Interviewer: How does an antibody grip a surface where small hydrophobic side chains lie among charged ones, and strands give way to loops? That is the problem posed by this site on small ribosomal subunit protein uS17 from Thermoplasma acidophilum. Each chain is numbered sequentially.

The target: MYTRNIGLDVKLPESECNDPHCPYHGKLSVRGQVLTGKVVSANMTKSAVVAREYQQYIPKYERKATKIKKYHVHVPDCIKIKPGDTVRFAECRKLAKTISFVIVEKVNQ

The starting antibody Fv: VH: QVQLQESGAGLVKPSETLSLTCGVAGGSISDYNWSWIRQPPGKGLEWIGEIYYRGSTNYNPSLKSRVTISVDTSKSQFSLKLSSVTAADTAVYYCARKGSEPELLVYFAYWGQGTLVTVSS VL: DIQMTQSPSILSASVGDRVTITCRASQSVYDFLAWYQQKPGKAPTLVIYDADKLASGVPSRFSGTESGTEFTLTISSLQPDDFATYYCQQAWMNPYTFGQGTKLEIK

Predicted starting complex, target first:
């Protein structure tokens, strides 16, 4: 049993999987910074919609507005998630037309 | 094209268990998020719950103590059991699937025809 | 639970009219908002997703808008096929909730 080091400061999964798109147990490389967001939906095809809050500066009023960016992400088999969970995710090569991110950690609460 | 069809008893006695099955044709049942939604006569829609990733379930908190959703991949079916029914559970019951495109993964793109279940003595 | 409140409950209109149906969320749902059309004896069908985007096969006379927690569905020139009941639905937070419906009737 081995879990590959993916070069990020994240908590490693506790179980193994055979997902070829798993950054820990498959061949998927990840890059860039780790982003945090909330799972809005998950399905049995091992993908999810993750919402990340960000601030947008509005120069005219010198104010920030809270905005949501939606990410379509792959969910490795070794990481269990549900709607409402907070997760960390990182950029990877395109896995599908709109999926270029993968979940790397579920944040425990 | 994916097709959904509800089946089960249309009449259930109070305090008994409502049991429905949704047959899935034209697509893989193991690949998607599957939901039950109901509509009391002349009223609006209420989401009951969903089954997804490796048999995980997510239920409406108002119904959670009485609801079980399960999947049988070998028969391409998923089911609803609602225990301890009352007249308030009389409704048309729909099975539904969320969309397959990323922007539609949170919305109900496919619905069955619906089946009326009446709870009556 | 996030309450979705629609107005009006019943809307009478003629073919060719421009009609607007309003849905208000009790708290922010961002753009996680859909509109469904339901004809008598039939299941709902998706019309608008993400507050303002048309579902596949939906005529361009349908449009959606968002302002804060207020959402609208507009039909620019009503056709006979458009008489139905319309529901909004938030997809932001469990339980996923629907508005009570707006019945669009022929005048």
């Amino acid at each position: 049993m081995y879990t590959r080091n993916i070069g990020l400061d994240v908590k490693l999964p506790e179980s193994e999987c055979n997902d070829p798109h798993c950054p820990y147990h498959g061949k998927l490389s990840v890059r860039g910074q780790v982003l945090t967001g909330k799972v809005v939906s998950a399905n049995m095809t091992k993908s999810a919609v993750v919402a990340r809050e960000y601030q947008q500066y509005i120069p005219k009023y010198e104010r920030k507005a809270t905005k949501i960016k939606k990410y379509h992400v792959h969910v490795p088999d070794c990481i269990k998630i549900k709607p409402g969970d907070t997760v960390r995710f990182a950029e990877c090569r395109k896995l599908a037309k709109t999926i270029s991110f993968v979940i790397v950690e579920k944040v425990n609460q | 094209q994916v097709q959904l069809q509800e089946s089960g008893a249309g009449l259930v006695k109070p305090s008994e268990t409502l049991s429905l099955t949704c047959g899935v044709a034209g697509g893989s049942i193991s690949d998607y998020n599957w939901s039950w939604i109901r509509q009391p006569p002349g009223k609006g829609l209420e989401w009951i719950g969903e089954i997804y990733y490796r048999g995980s379930t997510n239920y409406n908190p108002s119904l959670k103590s009485r609801v079980t959703i399960s999947v049988d991949t070998s028969k391409s079916q998923f089911s609803l059991k609602l225990s301890s029914v009352t007249a308030a559970d009389t409704a048309v019951y729909y099975c539904a699937r969320k969309g397959s495109e990323p922007e539609l993964l949170v919305y109900f793109a496919y619905w069955g025809q619906g089946t009326l279940v009446t709870v009556s003595s | 639970d996030i309450q979705m409140t629609q107005s009006p409950s019943i809307l009478s209109a003629s073919v060719g009219d421009r009609v607007t149906i309003t849905c208000r969320a009790s708290q922010s749902v961002y753009d996680f908002l859909a509109w469904y059309q339901q004809k008598p004896g039939k299941a709902p069908t998706l019309v608008i997703y993400d507050a303002d985007k048309l579902a596949s096969g939906v005529p361009s006379r349908f449009s959606g808008t968002e302002s804060g927690t207020e959402f609208t569905l507009t039909i620019s020139s009503l056709q006979p096929d458009d008489f139905a009941t319309y529901y909004c639905q938030q997809a932001w937070m469990n339980p996923y909730t629907f508005g009570q419906g707006t019945k669009l009737e022929i005048k």

Designer: Every structure and effect on binding here is a prediction model's presumably reasonable guess, and none is measured.

Interviewer: Each candidate is built on the best design so far, the incumbent, and compared with it. What comes of asparagine in place of VL Met93, in CDR-L3?

Designer: It is predicted to improve binding. Methionine has no settled partner, whereas asparagine hydrogen-bonds to target Lys38, so a small polar amide seems better suited beside that charged amine. VL Phe32 also gains contact with target Ile68, and VH Leu105 with target His72. The mutation is kept.

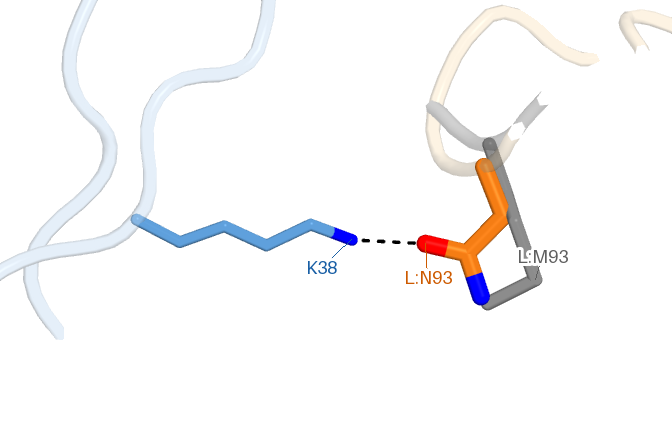
Asparagine in place of VL Met93 near target Lys38, with the old side chain gray, the new one orange and target residues blue. The close-ups each come from a single predicted structure, whose polar contacts are dashed; some don't hold up in repeat predictions, and the text doesn't count them.

Interviewer: And glycine in place of VH Tyr32, in CDR-H1?

Designer: That scores slightly above the incumbent and replaces it. Tyrosine only grazes target Met44, while glycine forms a backbone-to-backbone hydrogen bond with it. Similar bonds join VH Ser30 to target Thr45 and VH Tyr53 to target Asn43. Removing the ring may let the two backbones settle together.

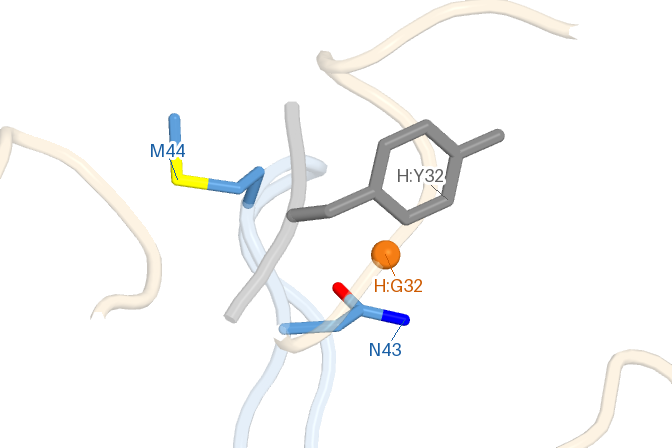
Glycine in place of VH Tyr32, with target Asn43 and Met44.

Interviewer: What about tyrosine in place of VH Asn33, next door?

Designer: The calculation strongly disfavors it, so asparagine stays. Asparagine hydrogen-bonds to the backbone of target Ala42 and rests against target Asn43. With tyrosine, the model cannot place the antibody reliably. The ring may be too large for this spot, but there are no dependable new contacts to confirm that.

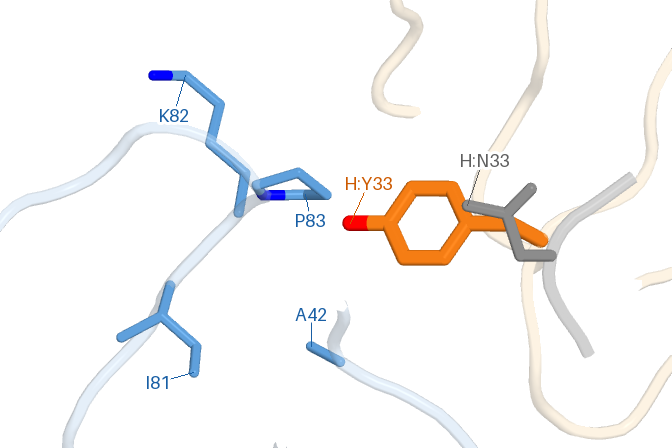
Tyrosine in place of VH Asn33, with the old binder overlaid on the new pose near target Ala42, Ile81, Lys82 and Pro83.

Interviewer: How about two CDR-H2 mutations, leucine in place of VH Tyr53 and glutamine in place of VH Ser56?

Designer: Together they are predicted to be helpful, and both carry forward. Leucine gives up tyrosine's hydrogen bonds and its contact with target Met44, but still touches target Ala42, Asn43, Lys46 and Ile81, and adds Val75. Glutamine brushes target Lys80 and Ile81, where serine has no lasting contact. A branched hydrocarbon plausibly suits valine and isoleucine neighbors, but neither mutation can take the credit alone.

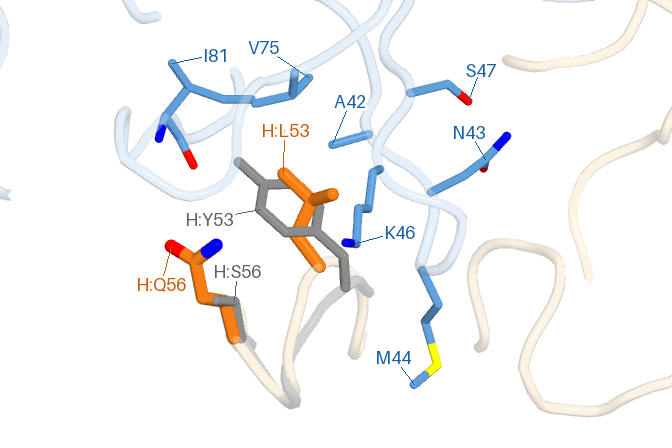
Leucine in place of VH Tyr53 and glutamine in place of VH Ser56, with target residues including Ala42, Lys46, Val75 and Ile81.

Interviewer: In CDR-H3, what does histidine in place of VH Pro102 do?

Designer: It scores level with the incumbent and is not kept. Histidine retains proline's contact with target Thr98, touches target Tyr71 and hydrogen-bonds to the backbone of target Lys70. However, VL Asp31 loses its salt bridge to that lysine, so gains and losses may cancel.

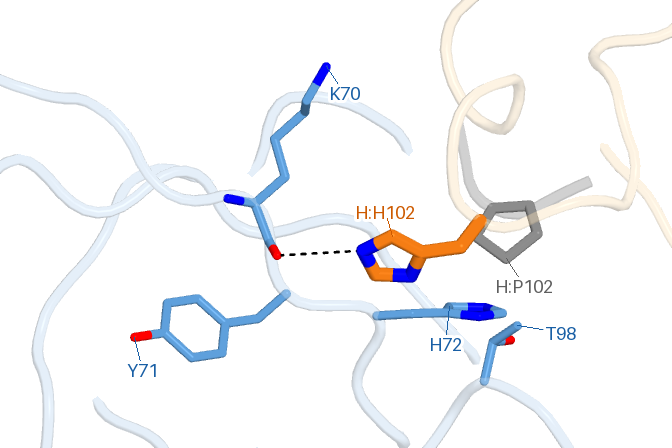
Histidine in place of VH Pro102, with target Lys70, Tyr71, His72 and Thr98.

Interviewer: And tryptophan in place of VL Asn94, in CDR-L3?

Designer: Predicted binding is about the same, so the incumbent stands. Asparagine has no regular partner, while tryptophan lies against target Pro83 and hydrogen-bonds to its backbone. Aromatic rings often pair well with proline, but the salt bridge from VL Asp31 to target Lys70 again disappears, possibly offsetting the gain.

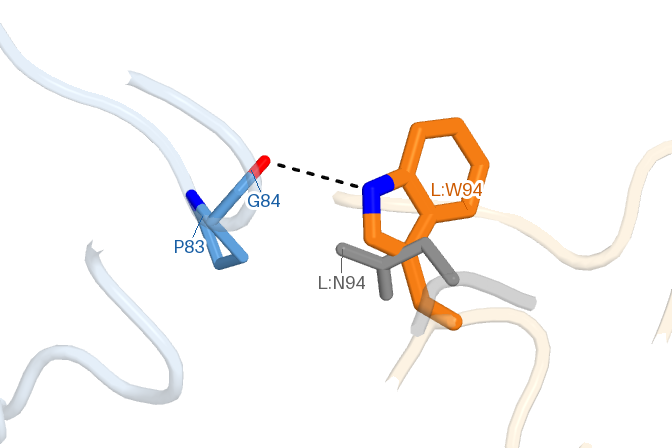
Tryptophan in place of VL Asn94, with target Pro83 and Gly84.

Interviewer: What happens with tyrosine in place of VH Arg54, in CDR-H2?

Designer: It is predicted to be harmless, with no advantage, and arginine remains. Both side chains lie against target Asp77, and tyrosine exchanges the salt bridge for a hydrogen bond. That suggests a neutral donor can serve this carboxylate about as well as a positive charge.

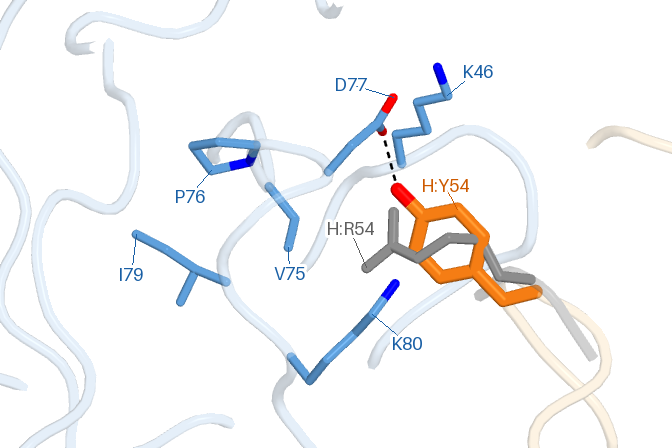
Tyrosine in place of VH Arg54, with target residues including Lys46, Asp77 and Lys80.

Interviewer: How does tryptophan in place of VH Tyr107, in CDR-H3, fare?

Designer: The calculation has no real preference, and tyrosine stays. It only skims target Lys70, and tryptophan finds no consistent contact. The position appears too peripheral for a larger ring to matter.

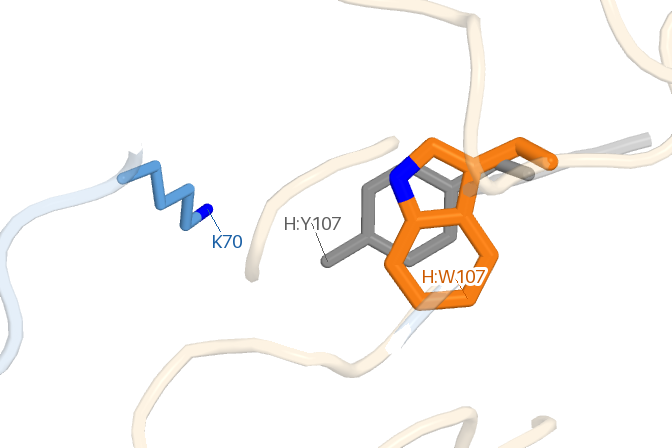
Tryptophan in place of VH Tyr107, with target Lys70.

Interviewer: And tryptophan in place of VH Gln56, in CDR-H2?

Designer: This candidate scores slightly below the incumbent and is dropped. Glutamine's light touch on target Lys80 and Ile81 becomes firmer contact with Lys80 alone. Elsewhere, VH Lys98 loses its hydrogen bond to target Ser41, but other bonds form, so the contacts do not clearly explain the small decline.

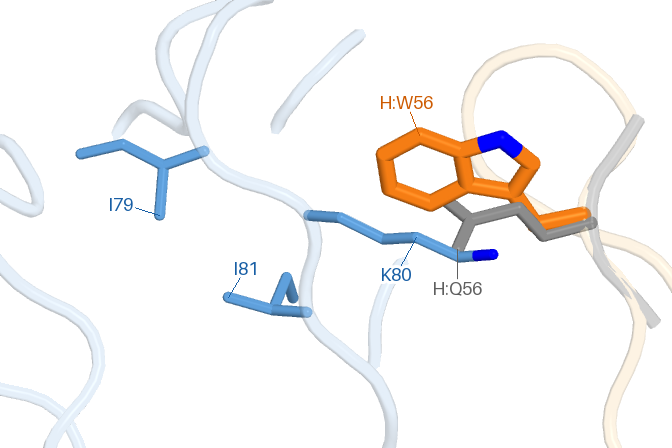
Tryptophan in place of VH Gln56, with target Ile79, Lys80 and Ile81.

Interviewer: What about asparagine in place of VH Leu53, together with proline in place of VH Val106 in CDR-H3?

Designer: By the model, this candidate is about as likely to bind, and neither mutation is kept. Asparagine retains target Lys46 but trades leucine's other packing for a backbone hydrogen bond with target Asn43. Proline keeps valine's contact with target Val40 and loses Val49. New polar contacts may compensate for reduced packing, though the two effects cannot be separated.

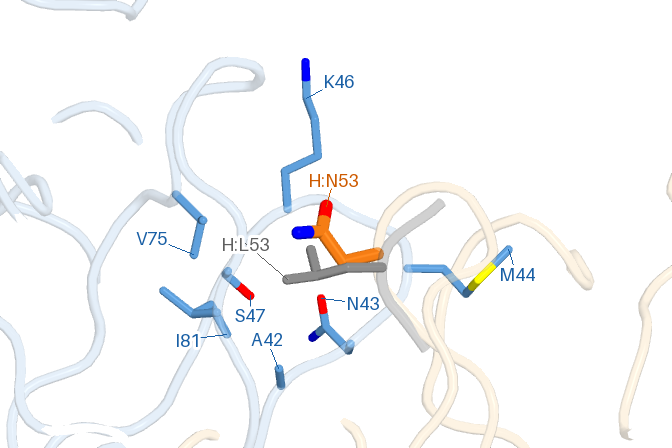
Asparagine in place of VH Leu53, with target residues including Asn43, Lys46, Val75 and Ile81.

Interviewer: And serine in place of VH Leu53, by itself?

Designer: It scores about even, so leucine remains. Serine makes that same backbone bond with target Asn43 and touches target Met44, while neighboring VH Tyr52 picks up target Ile81. Leucine's hydrophobic contacts therefore look replaceable, perhaps because a smaller residue lets the loop engage differently.

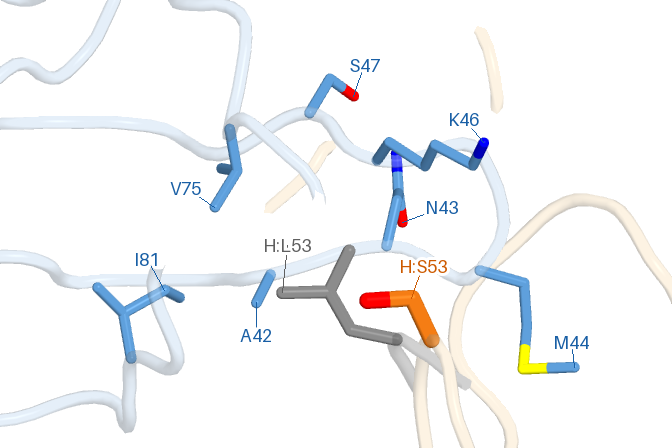
Serine in place of VH Leu53, with target residues including Asn43, Met44 and Ile81.

Interviewer: What follows from isoleucine in place of VH Tyr52, in CDR-H2, plus lysine in place of VL Asp50, in CDR-L2?

Designer: The pair is predicted to impair binding and is discarded. Tyrosine covers target Ala42, Asn43 and Pro83, while isoleucine reaches only Ala42. Aspartate forms a salt bridge with target Lys70, while lysine puts a positive charge beside it. Lost packing, repulsion or both could be responsible.

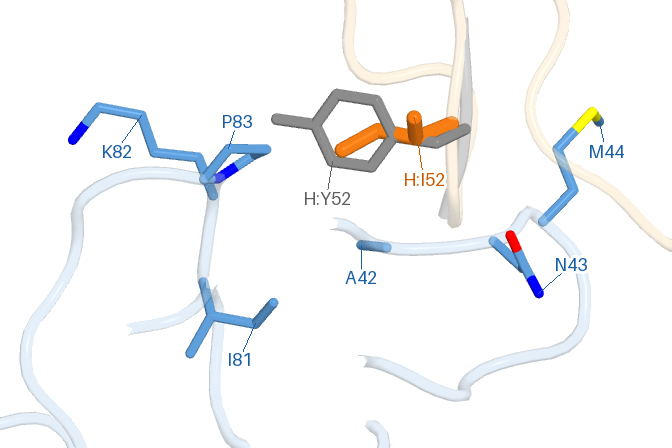
Isoleucine in place of VH Tyr52, with target residues including Ala42, Asn43 and Pro83.

Interviewer: How about tyrosine in place of VL Trp92, in CDR-L3?

Designer: The predicted effect is neutral, and tryptophan stays. Tyrosine preserves the backbone hydrogen bond to target Lys38 and the packing against target Lys38 and Val40, though it no longer reaches Ala51 or Ile68. A smaller aromatic ring apparently covers enough of these strands.

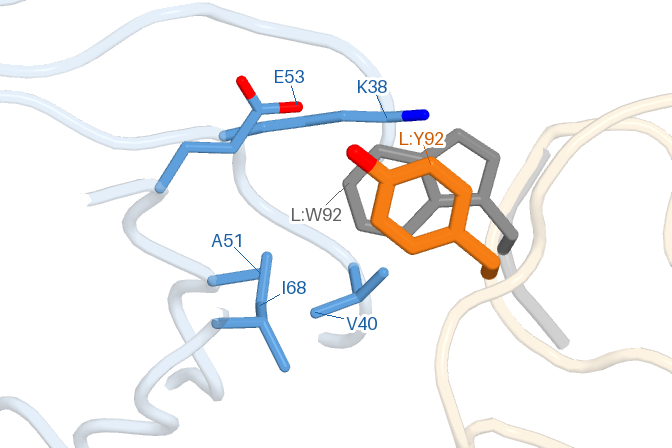
Tyrosine in place of VL Trp92, with target Lys38, Val40, Ala51, Glu53 and Ile68.

Interviewer: And aspartate in place of VH Arg54?

Designer: That is disfavored by the calculation and not kept. Arginine's packing and salt bridge with target Asp77 give way to a salt bridge with target Lys80, and VH Leu53 loses target Lys46 and Val75. Since tyrosine is tolerated here, losing the positive charge is probably not the cause. More likely, an acid cannot partner Asp77 and unsettles the loop.

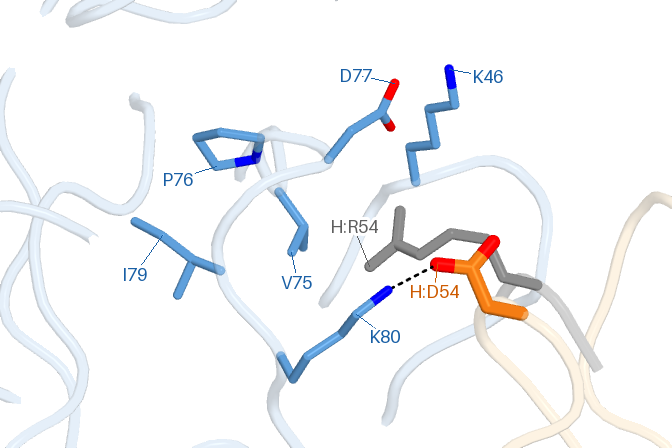
Aspartate in place of VH Arg54, with target residues including Lys46, Val75, Asp77 and Lys80.

Interviewer: What does glutamine in place of VH Asp31, in CDR-H1, do?

Designer: It leaves predicted binding essentially unchanged, and the incumbent holds. Either residue rests against target Thr45, which suggests this contact does not depend on a negative charge.

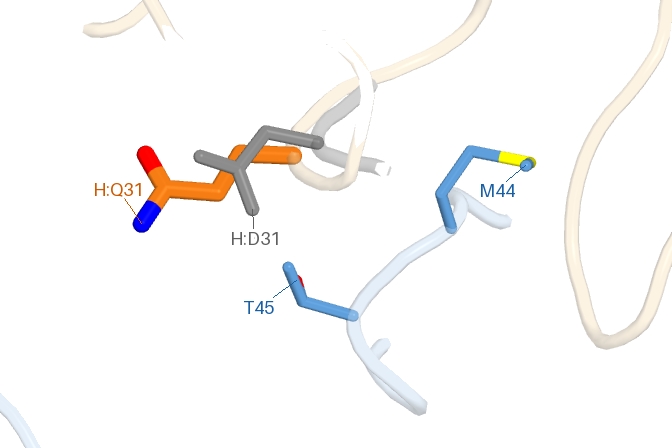
Glutamine in place of VH Asp31, with target Met44 and Thr45.

Interviewer: And glycine in place of VH Leu105, in CDR-H3?

Designer: It is predicted to be harmful, so leucine stays. The backbone hydrogen bond to target Ser41 survives, but packing against target Val49 and His72 vanishes, and VH Val106 loses Val49 too. Glycine probably leaves that patch uncovered and may loosen the loop.

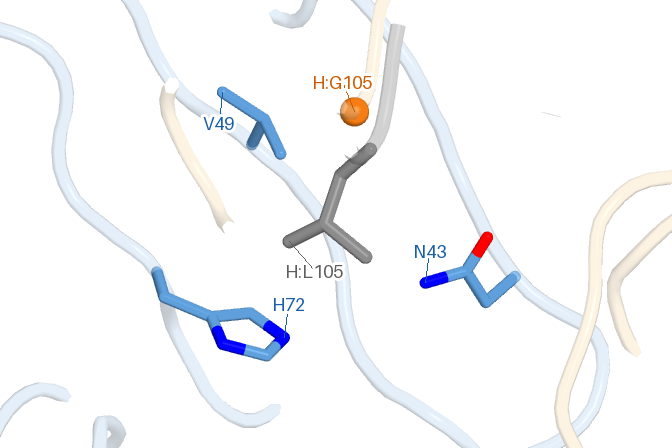
Glycine in place of VH Leu105, with target Asn43, Val49 and His72.

Interviewer: Which candidate is best overall?

Designer: The one combining VL Asn93 with VH Gly32, Leu53 and Gln56. It scores far above the start, with moderate confidence in its predicted interface.

Its sequences are: VH: QVQLQESGAGLVKPSETLSLTCGVAGGSISDGNWSWIRQPPGKGLEWIGEIYLRGQTNYNPSLKSRVTISVDTSKSQFSLKLSSVTAADTAVYYCARKGSEPELLVYFAYWGQGTLVTVSS VL: DIQMTQSPSILSASVGDRVTITCRASQSVYDFLAWYQQKPGKAPTLVIYDADKLASGVPSRFSGTESGTEFTLTISSLQPDDFATYYCQQAWNNPYTFGQGTKLEIK

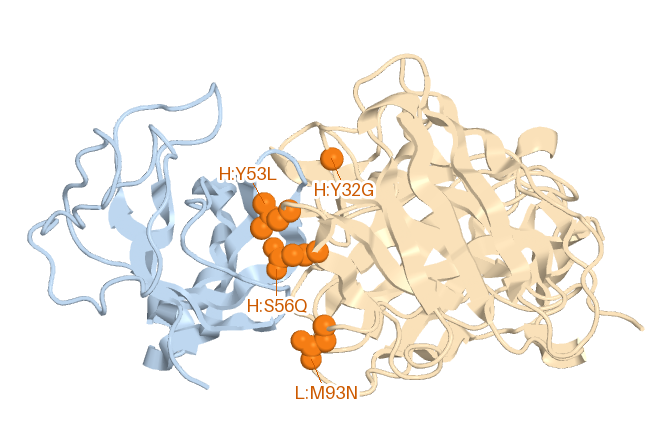
The whole final complex, with the target pale blue, the binder pale orange and side chains that differ from the start as orange spheres.

Interviewer: What does this target want from a binder?

Designer: The predictions favor hydrophobic cover over its strands. VH Leu105 lies on target Val49 and His72, while VL Phe32 and an aromatic residue at VL 92 cover target Val40. Polar partners surround that patch, with VL Asn93 meeting target Lys38 and VL Asp50 meeting target Lys70.

Along target Ala42 to Met44, they favor compact residues that bond to the backbone, namely VH Gly32 and Asn33, with VH Tyr52 packing alongside. Target Asp77 suits a hydrogen-bond donor at VH 54, either arginine or tyrosine. VH 53 accepts leucine or a small polar residue.

They argue against tyrosine at VH 33, an acid at VH 54, removing the side chain at VH 105 and, mildly, tryptophan at VH 56. They also disfavor losing the VH Tyr52 ring while placing a positive charge beside target Lys70.